Fitting a nanobody to a fungal homeobox protein

How does a binder cover a surface where oily side chains lie among charged ones? Burying nonpolar groups is generally favorable, but taking water away from a charge is costly unless a polar partner replaces it. That is the problem at this site on a fungal homeobox domain-containing protein.

Target sequence: MDACTFYPYAPNEVKHRRRTTSAQLKILEGVFKTDTKPNAALRNKLAVELDMTSRGVQVWFQNR

Starting nanobody (VHH) sequence: QGQLVESGGGLVQPGGSLRLSCADAGDVSSDSTTAWYRQAPGKERELVARILLGFVTSYADFVKGRFTISRDNAKSTLYLQMNSLKPEDTAMYYCARRDYYDDGTPTDYWGQGTRVTVSA

The predicted pose of the binder on its target:
Amino acid sequence: MDACTFYPYAPNEVKHRRRTTSAQLKILEGVFKTDTKPNAALRNKLAVELDMTSRGVQVWFQNR
Amino acid sequence: QGQLVESGGGLVQPGGSLRLSCADAGDVSSDSTTAWYRQAPGKERELVARILLGFVTSYADFVKGRFTISRDNAKSTLYLQMNSLKPEDTAMYYCARRDYYDDGTPTDYWGQGTRVTVSA
Repeated sequence: MDACTFYPYAPNEVKHRRRTTSAQLKILEGVFKTDTKPNAALRNKLAVELDMTSRGVQVWFQNR
Repeated sequence: QGQLVESGGGLVQPGGSLRLSCADAGDVSSDSTTAWYRQAPGKERELVARILLGFVTSYADFVKGRFTISRDNAKSTLYLQMNSLKPEDTAMYYCARRDYYDDGTPTDYWGQGTRVTVSA
């Protein structure tokens, strides 16, 4: 009864694409202003919130 | 433990302002996500504003600059400043906190809500 109401995500997003959505980018850029190299724990938390893999989060920060 | 208590709701005229408070008796870590949600009668609960992981603030599109979320870490209190209120803002407002294990696994906590009524 809990998790689905905190931040609803569209279940129809395609998993195989590499592009960051504008919503994901806004969050990632916001984090970057404060922390340019998030540690593994923070990357895991971001991955959950952004519906990305932790590796995908890591690569985004490495390339930014 | 994860006990959240909202206050500050009430009856207000259109165009008015209210400040909602959420006292959080739990141990709020610096990387917790905190948010305000609302639910009008007969409608689904919807996100209003969020401070993601303690520092990225975002708002639902309907807010349009009228509300401001903020957090006072010393008091463990989350706020929602609501300006230019409209009748469609009438709803029960809920505070929420999401904590995380190091692997990202979330645990969510919810308050019981405070009622906001906007009418002439």

Every structure described here, and every gain, loss or lack of effect, is computed rather than measured. Residues are numbered sequentially along each chain, not by an antibody scheme. Each variant makes one change to the baseline, the best binder so far.

What does D102N do in the binder's CDR3 loop, where Asp102 rests against target Ala41 and makes a backbone hydrogen bond with target Asn44?

Result: Predicted binding is reduced, and the variant cannot be placed reliably on the target. Asparagine is similar in size, so the lost negative charge may matter.

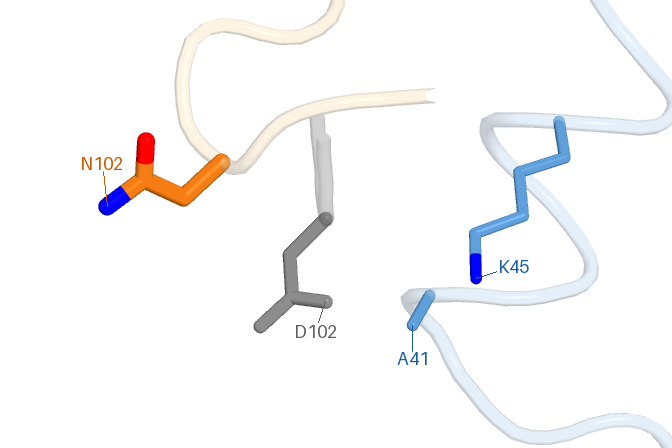
D102N laid onto the baseline pose near target Ala41 and Lys45, with the old side chain gray, the new one orange and target residues blue. These views use one predicted model apiece and draw its polar contacts as dashes; the text follows the consensus of the predictions, so the two can differ.

CDR3 Arg98 lies against target Phe6 and forms a salt bridge with target Glu49. How does R98V fare?

Result: It ranks lower, with no dependable pose. Valine is short and uncharged, and probably cannot serve both partners.

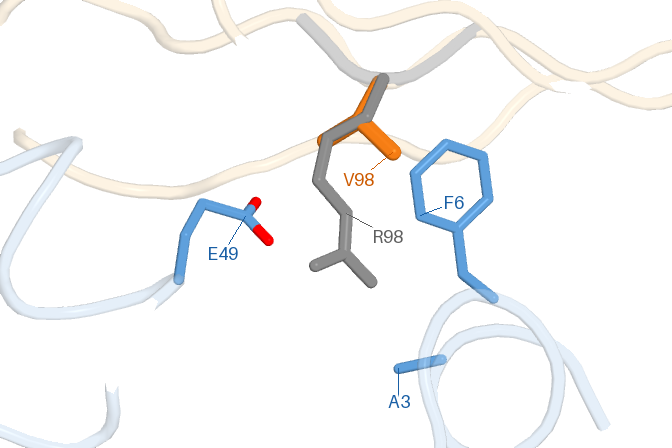
R98V overlaid on the baseline pose, with target Ala3, Phe6 and Glu49.

What about D103Q, at a CDR3 aspartate that only grazes target Asn44?

Result: The change is predicted to be neutral and is not kept. Gln103 has no steady contact, the pose shifts, and binder Asp31 and Asp102 lose contacts. Why those losses cost so little is unclear.

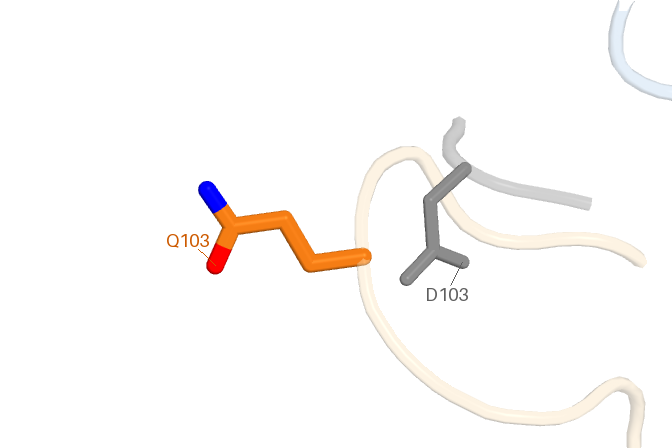
D103Q, with the baseline binder laid onto the new pose.

CDR3 Tyr100 sits against target Lys45 and Glu49, hydrogen bonding to the latter. What follows from Y100F?

Result: It is predicted to be damaging, and its placement is uncertain. Only the hydroxyl is removed, which suggests that these charged surroundings favor a hydrogen-bonding group.

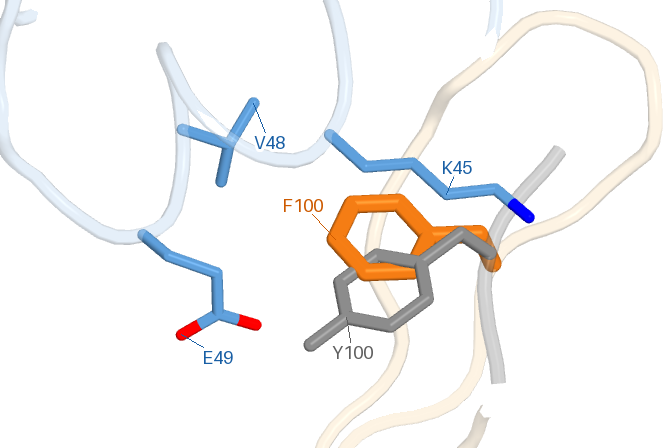
Y100F beside target Lys45, Val48 and Glu49.

In CDR2, Leu52 contacts target Ile27 and Glu49. What is the effect of L52N?

Result: The variant ranks lower and yields no trustworthy pose. A polar amide is probably a poorer neighbor than leucine for the nonpolar Ile27.

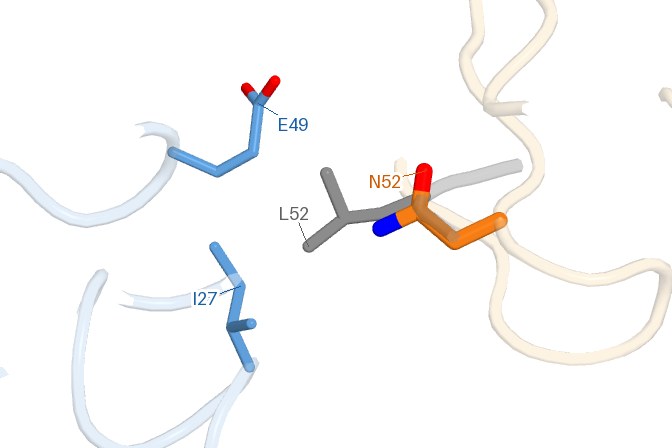
L52N overlaid on the baseline pose, with target Ile27 and Glu49.

How does Y101L compare, given that CDR3 Tyr101 only brushes target Lys45?

Result: Predicted binding is greatly improved, and this variant becomes the baseline. Leu101 touches Lys45 just as lightly, so the contacts do not explain the gain. An effect on loop conformation is one possibility.

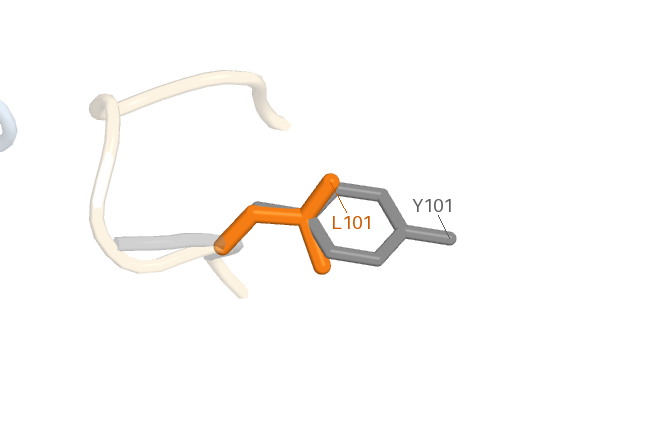
Y101L, with no target residue close enough to draw.

In this baseline, binder Arg98 pairs with target Glu49. What happens with R98K?

Result: It ranks far lower. Lys98 keeps the salt bridge, and binder Phe55 even gains contacts with target Thr34 and Leu42. Charge alone seems insufficient, and arginine's reach and flat guanidinium group may also count.

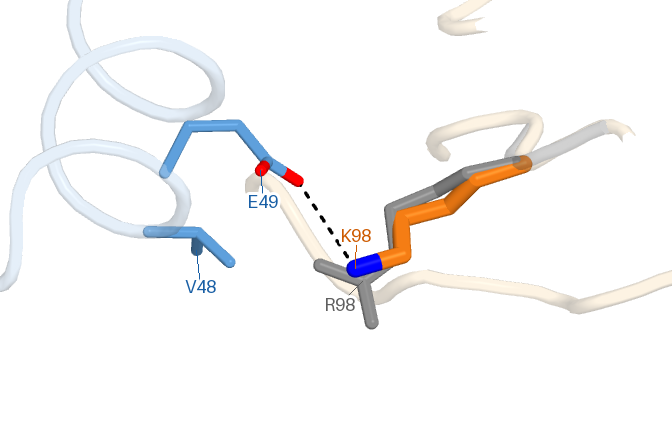
R98K beside target Val48 and Glu49.

What does Y100R do to the binder, replacing the tyrosine that touches target Lys45 and bonds to Glu49?

Result: The change is predicted to be strongly deleterious, and no reliable pose emerges. Arginine could in principle pair with Glu49, but may be repelled by Lys45.

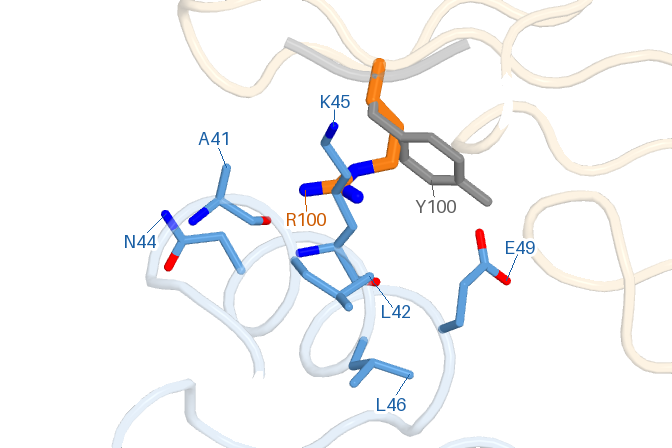
R replacing Y in Y100R, overlaid on the baseline pose among target residues including Lys45, Leu46 and Glu49.

CDR2 Leu53 leans on target Lys45 and Leu46. How does its isomer perform in L53I?

Result: Predicted binding is reduced, although Ile53 keeps both contacts and adds target Glu49. Branching nearer the backbone may fit less comfortably, so an extra contact need not be a gain.

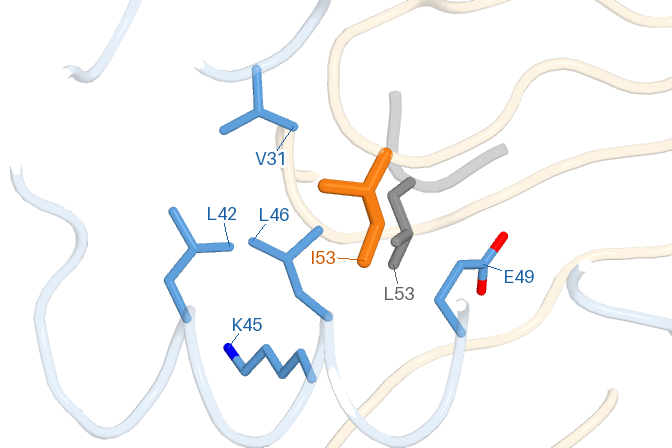
L53I, with the baseline laid onto the new pose near target Val31, Leu42, Lys45, Leu46 and Glu49.

And Y100D, which puts an acid where the binder's tyrosine meets target Lys45 and Glu49?

Result: This variant ranks far lower and cannot be positioned with confidence. The short aspartate probably gives up packing while bringing a like charge near Glu49.

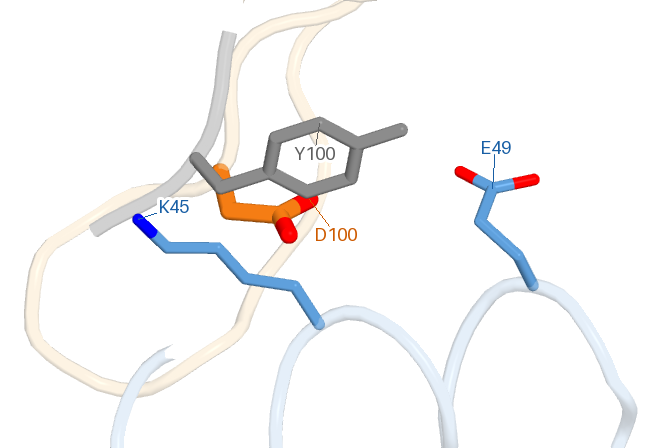
Y100D overlaid on the baseline pose, with target Lys45 and Glu49.

CDR2 Ser58 has no consistent contact with the target. What comes of S58D?

Result: It is predicted to be beneficial and joins Y101L in the baseline. Asp58 forms a salt bridge with target Lys26, the likely source of the gain. Binder Phe55 also picks up target Thr34, and binder Trp110 picks up target Phe6.

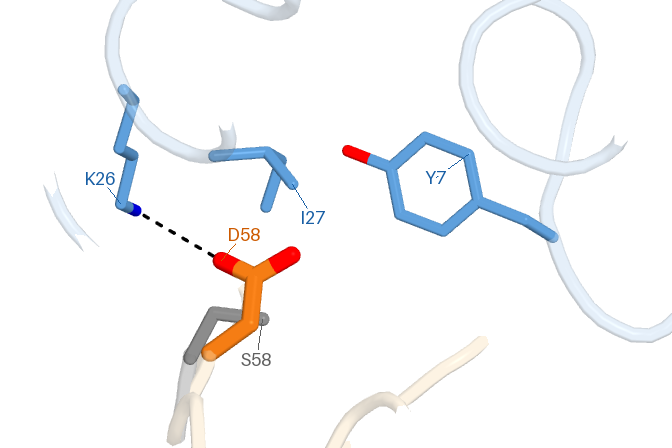
S58D, with the earlier binder laid onto the new pose near target Tyr7, Lys26 and Ile27.

What is the effect of G104P, at a CDR3 glycine that skims target Asn44, Lys45 and Val48?

Result: It ranks lower. Pro104 holds no steady contact, and binder Asp102 loses target Ala41 and Asn44, although binder residues 55, 58 and 59 gain contacts. Proline's rigid backbone may bend CDR3 away from the target helix.

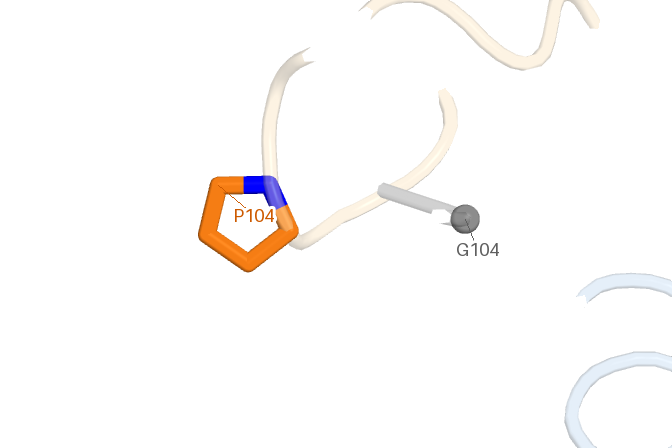
G104P, with the baseline binder laid onto the new pose.

How does Y100Q fare, with an amide replacing the binder ring that contacts target Lys45 and Glu49?

Result: It is predicted to be tolerated, ranking about level, and the baseline keeps tyrosine. Gln100 lies against Lys45 and hydrogen bonds to its backbone. Binder Asp102 gains a salt bridge to that lysine as Asp31 loses its packing there, and binder Asp58 reaches target Ile27. The hydrogen bond to Glu49 thus seems replaceable, and a preference for an uncharged hydrogen-bonding side chain would fit all the variants at position 100.

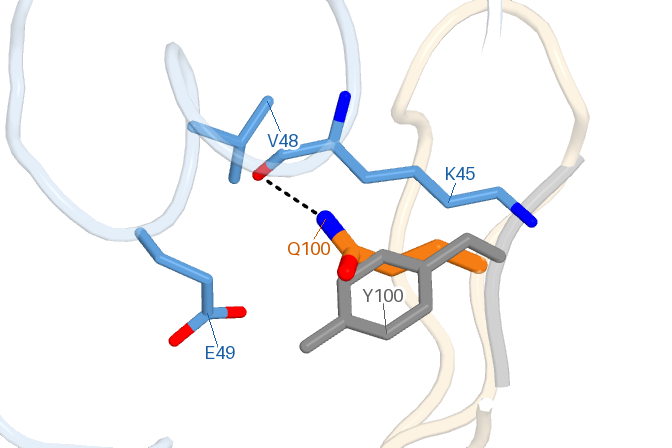
Y100Q beside target Lys45, Val48 and Glu49.

CDR2 Arg50 rests on target Tyr7 and forms a salt bridge with target Glu49. What does R50G do?

Result: Predicted binding is sharply reduced. Gly50 makes no lasting contact, and binder Trp110 leaves target Phe6. New contacts from binder Ala35 to target Phe6 and binder Val56 to target Ile27 apparently cannot make up for the missing charge and bulk.

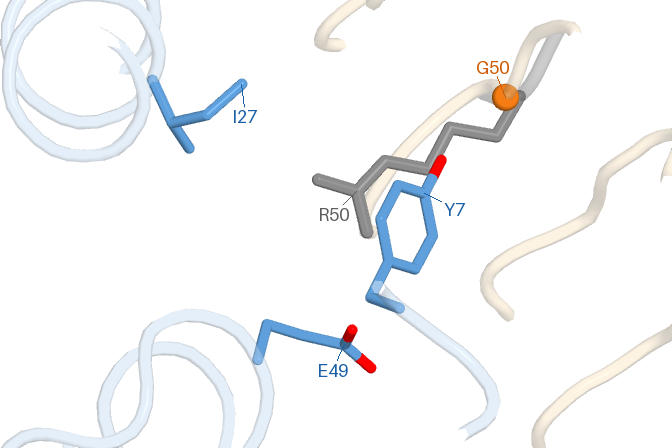
R50G beside target Tyr7, Ile27 and Glu49.

With binder Arg98 now touching both target Phe6 and Glu49, how does R98I compare?

Result: It is predicted to be highly damaging. Ile98 hardly reaches Glu49, and the pose shifts. Binder Tyr37 and Ala96 lose Phe6, and binder Val56 loses target Gly30, suggesting that arginine helps orient the whole nanobody.

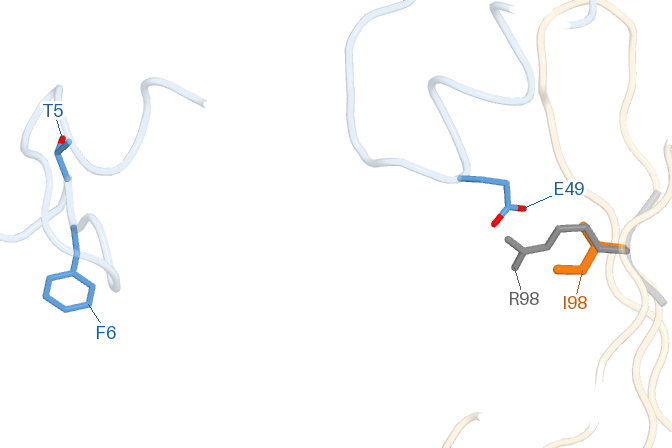
R98I beside target Thr5, Phe6 and Glu49.

CDR2 Phe55 covers target Val31 and Thr34. What follows from F55I?

Result: The variant ranks higher and becomes the baseline. Ile55 touches only Val31, and binder Trp110 loses target Phe6, so the contacts offer no clear explanation. A smaller aliphatic group may sit more easily against this helix.

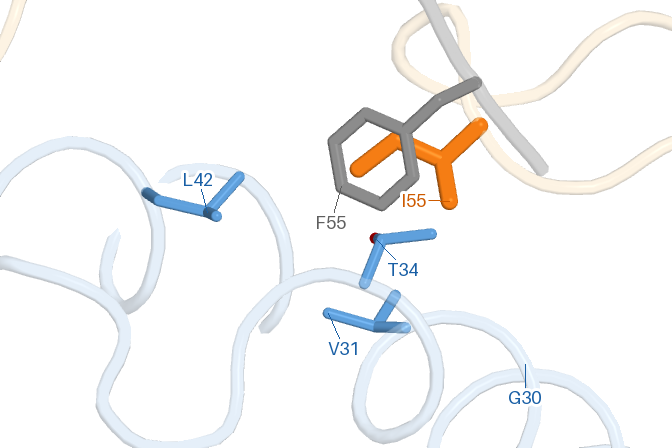
F55I beside target Gly30, Val31, Thr34 and Leu42.

What about R98M, which puts a long, uncharged side chain where the binder's arginine meets target Phe6 and Glu49?

Result: It is predicted to be deleterious. Met98 makes only glancing contact with Glu49, and the pose moves, bringing binder Pro106 against target Val48. Taken with the other variants here, this suggests that arginine's charge and shape are needed together.

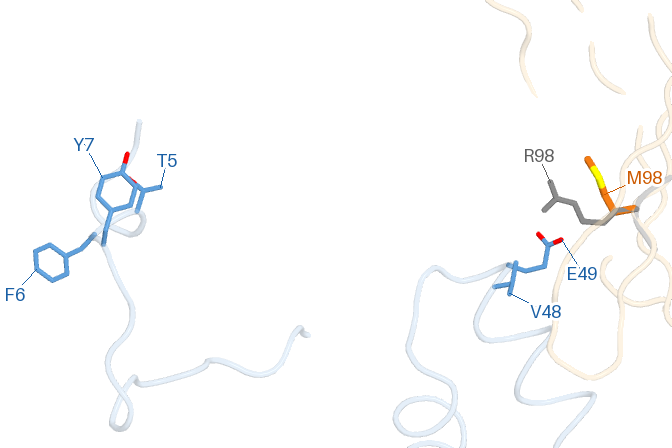
R98M beside target Thr5, Phe6, Tyr7, Val48 and Glu49.

The best design combines Y101L, S58D and F55I. It ranks far higher than the start, and its interface is predicted with moderate confidence.

Its sequence is: QGQLVESGGGLVQPGGSLRLSCADAGDVSSDSTTAWYRQAPGKERELVARILLGIVTDYADFVKGRFTISRDNAKSTLYLQMNSLKPEDTAMYYCARRDYLDDGTPTDYWGQGTRVTVSA

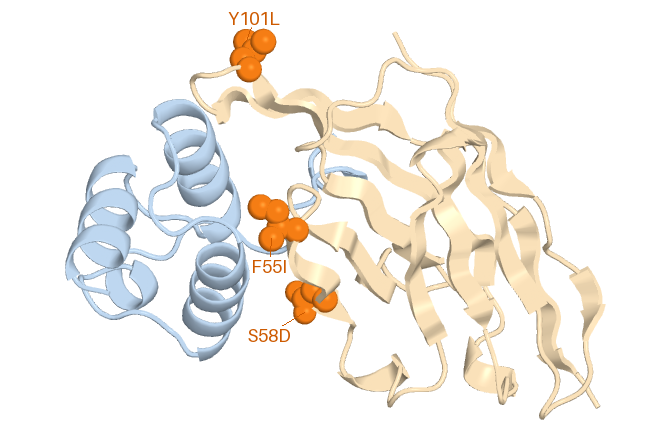
The final complex, with the target pale blue, the binder pale orange and the side chains changed by F55I, S58D and Y101L as orange spheres.

What, then, does this target want from a binder? The predictions favor well-matched partners for its charges. Binder Arg50 and Arg98 pair with target Glu49, binder Asp31 with target Lys45, and binder Asp58 with target Lys26. Binder position 100, next to both Lys45 and Glu49, does best with an uncharged hydrogen bonder such as tyrosine or glutamine, while position 102 favors aspartate over asparagine.

The nonpolar patches call for side chains of the right shape. The models favor binder Leu52 on target Ile27, binder Leu53 on target Leu46, and binder Ile55 and Val56 on target Val31. Target Phe6 is surrounded by binder Ala35, Tyr37, Ala96 and Arg98. At the edge of the interface, leucine is much preferred to tyrosine at binder position 101.

The predictions argue against replacing binder Arg98, even with lysine, and against removing the Arg50 side chain. They also disfavor a charge or a phenylalanine at 100, asparagine at 52, isoleucine at 53 and proline at 104.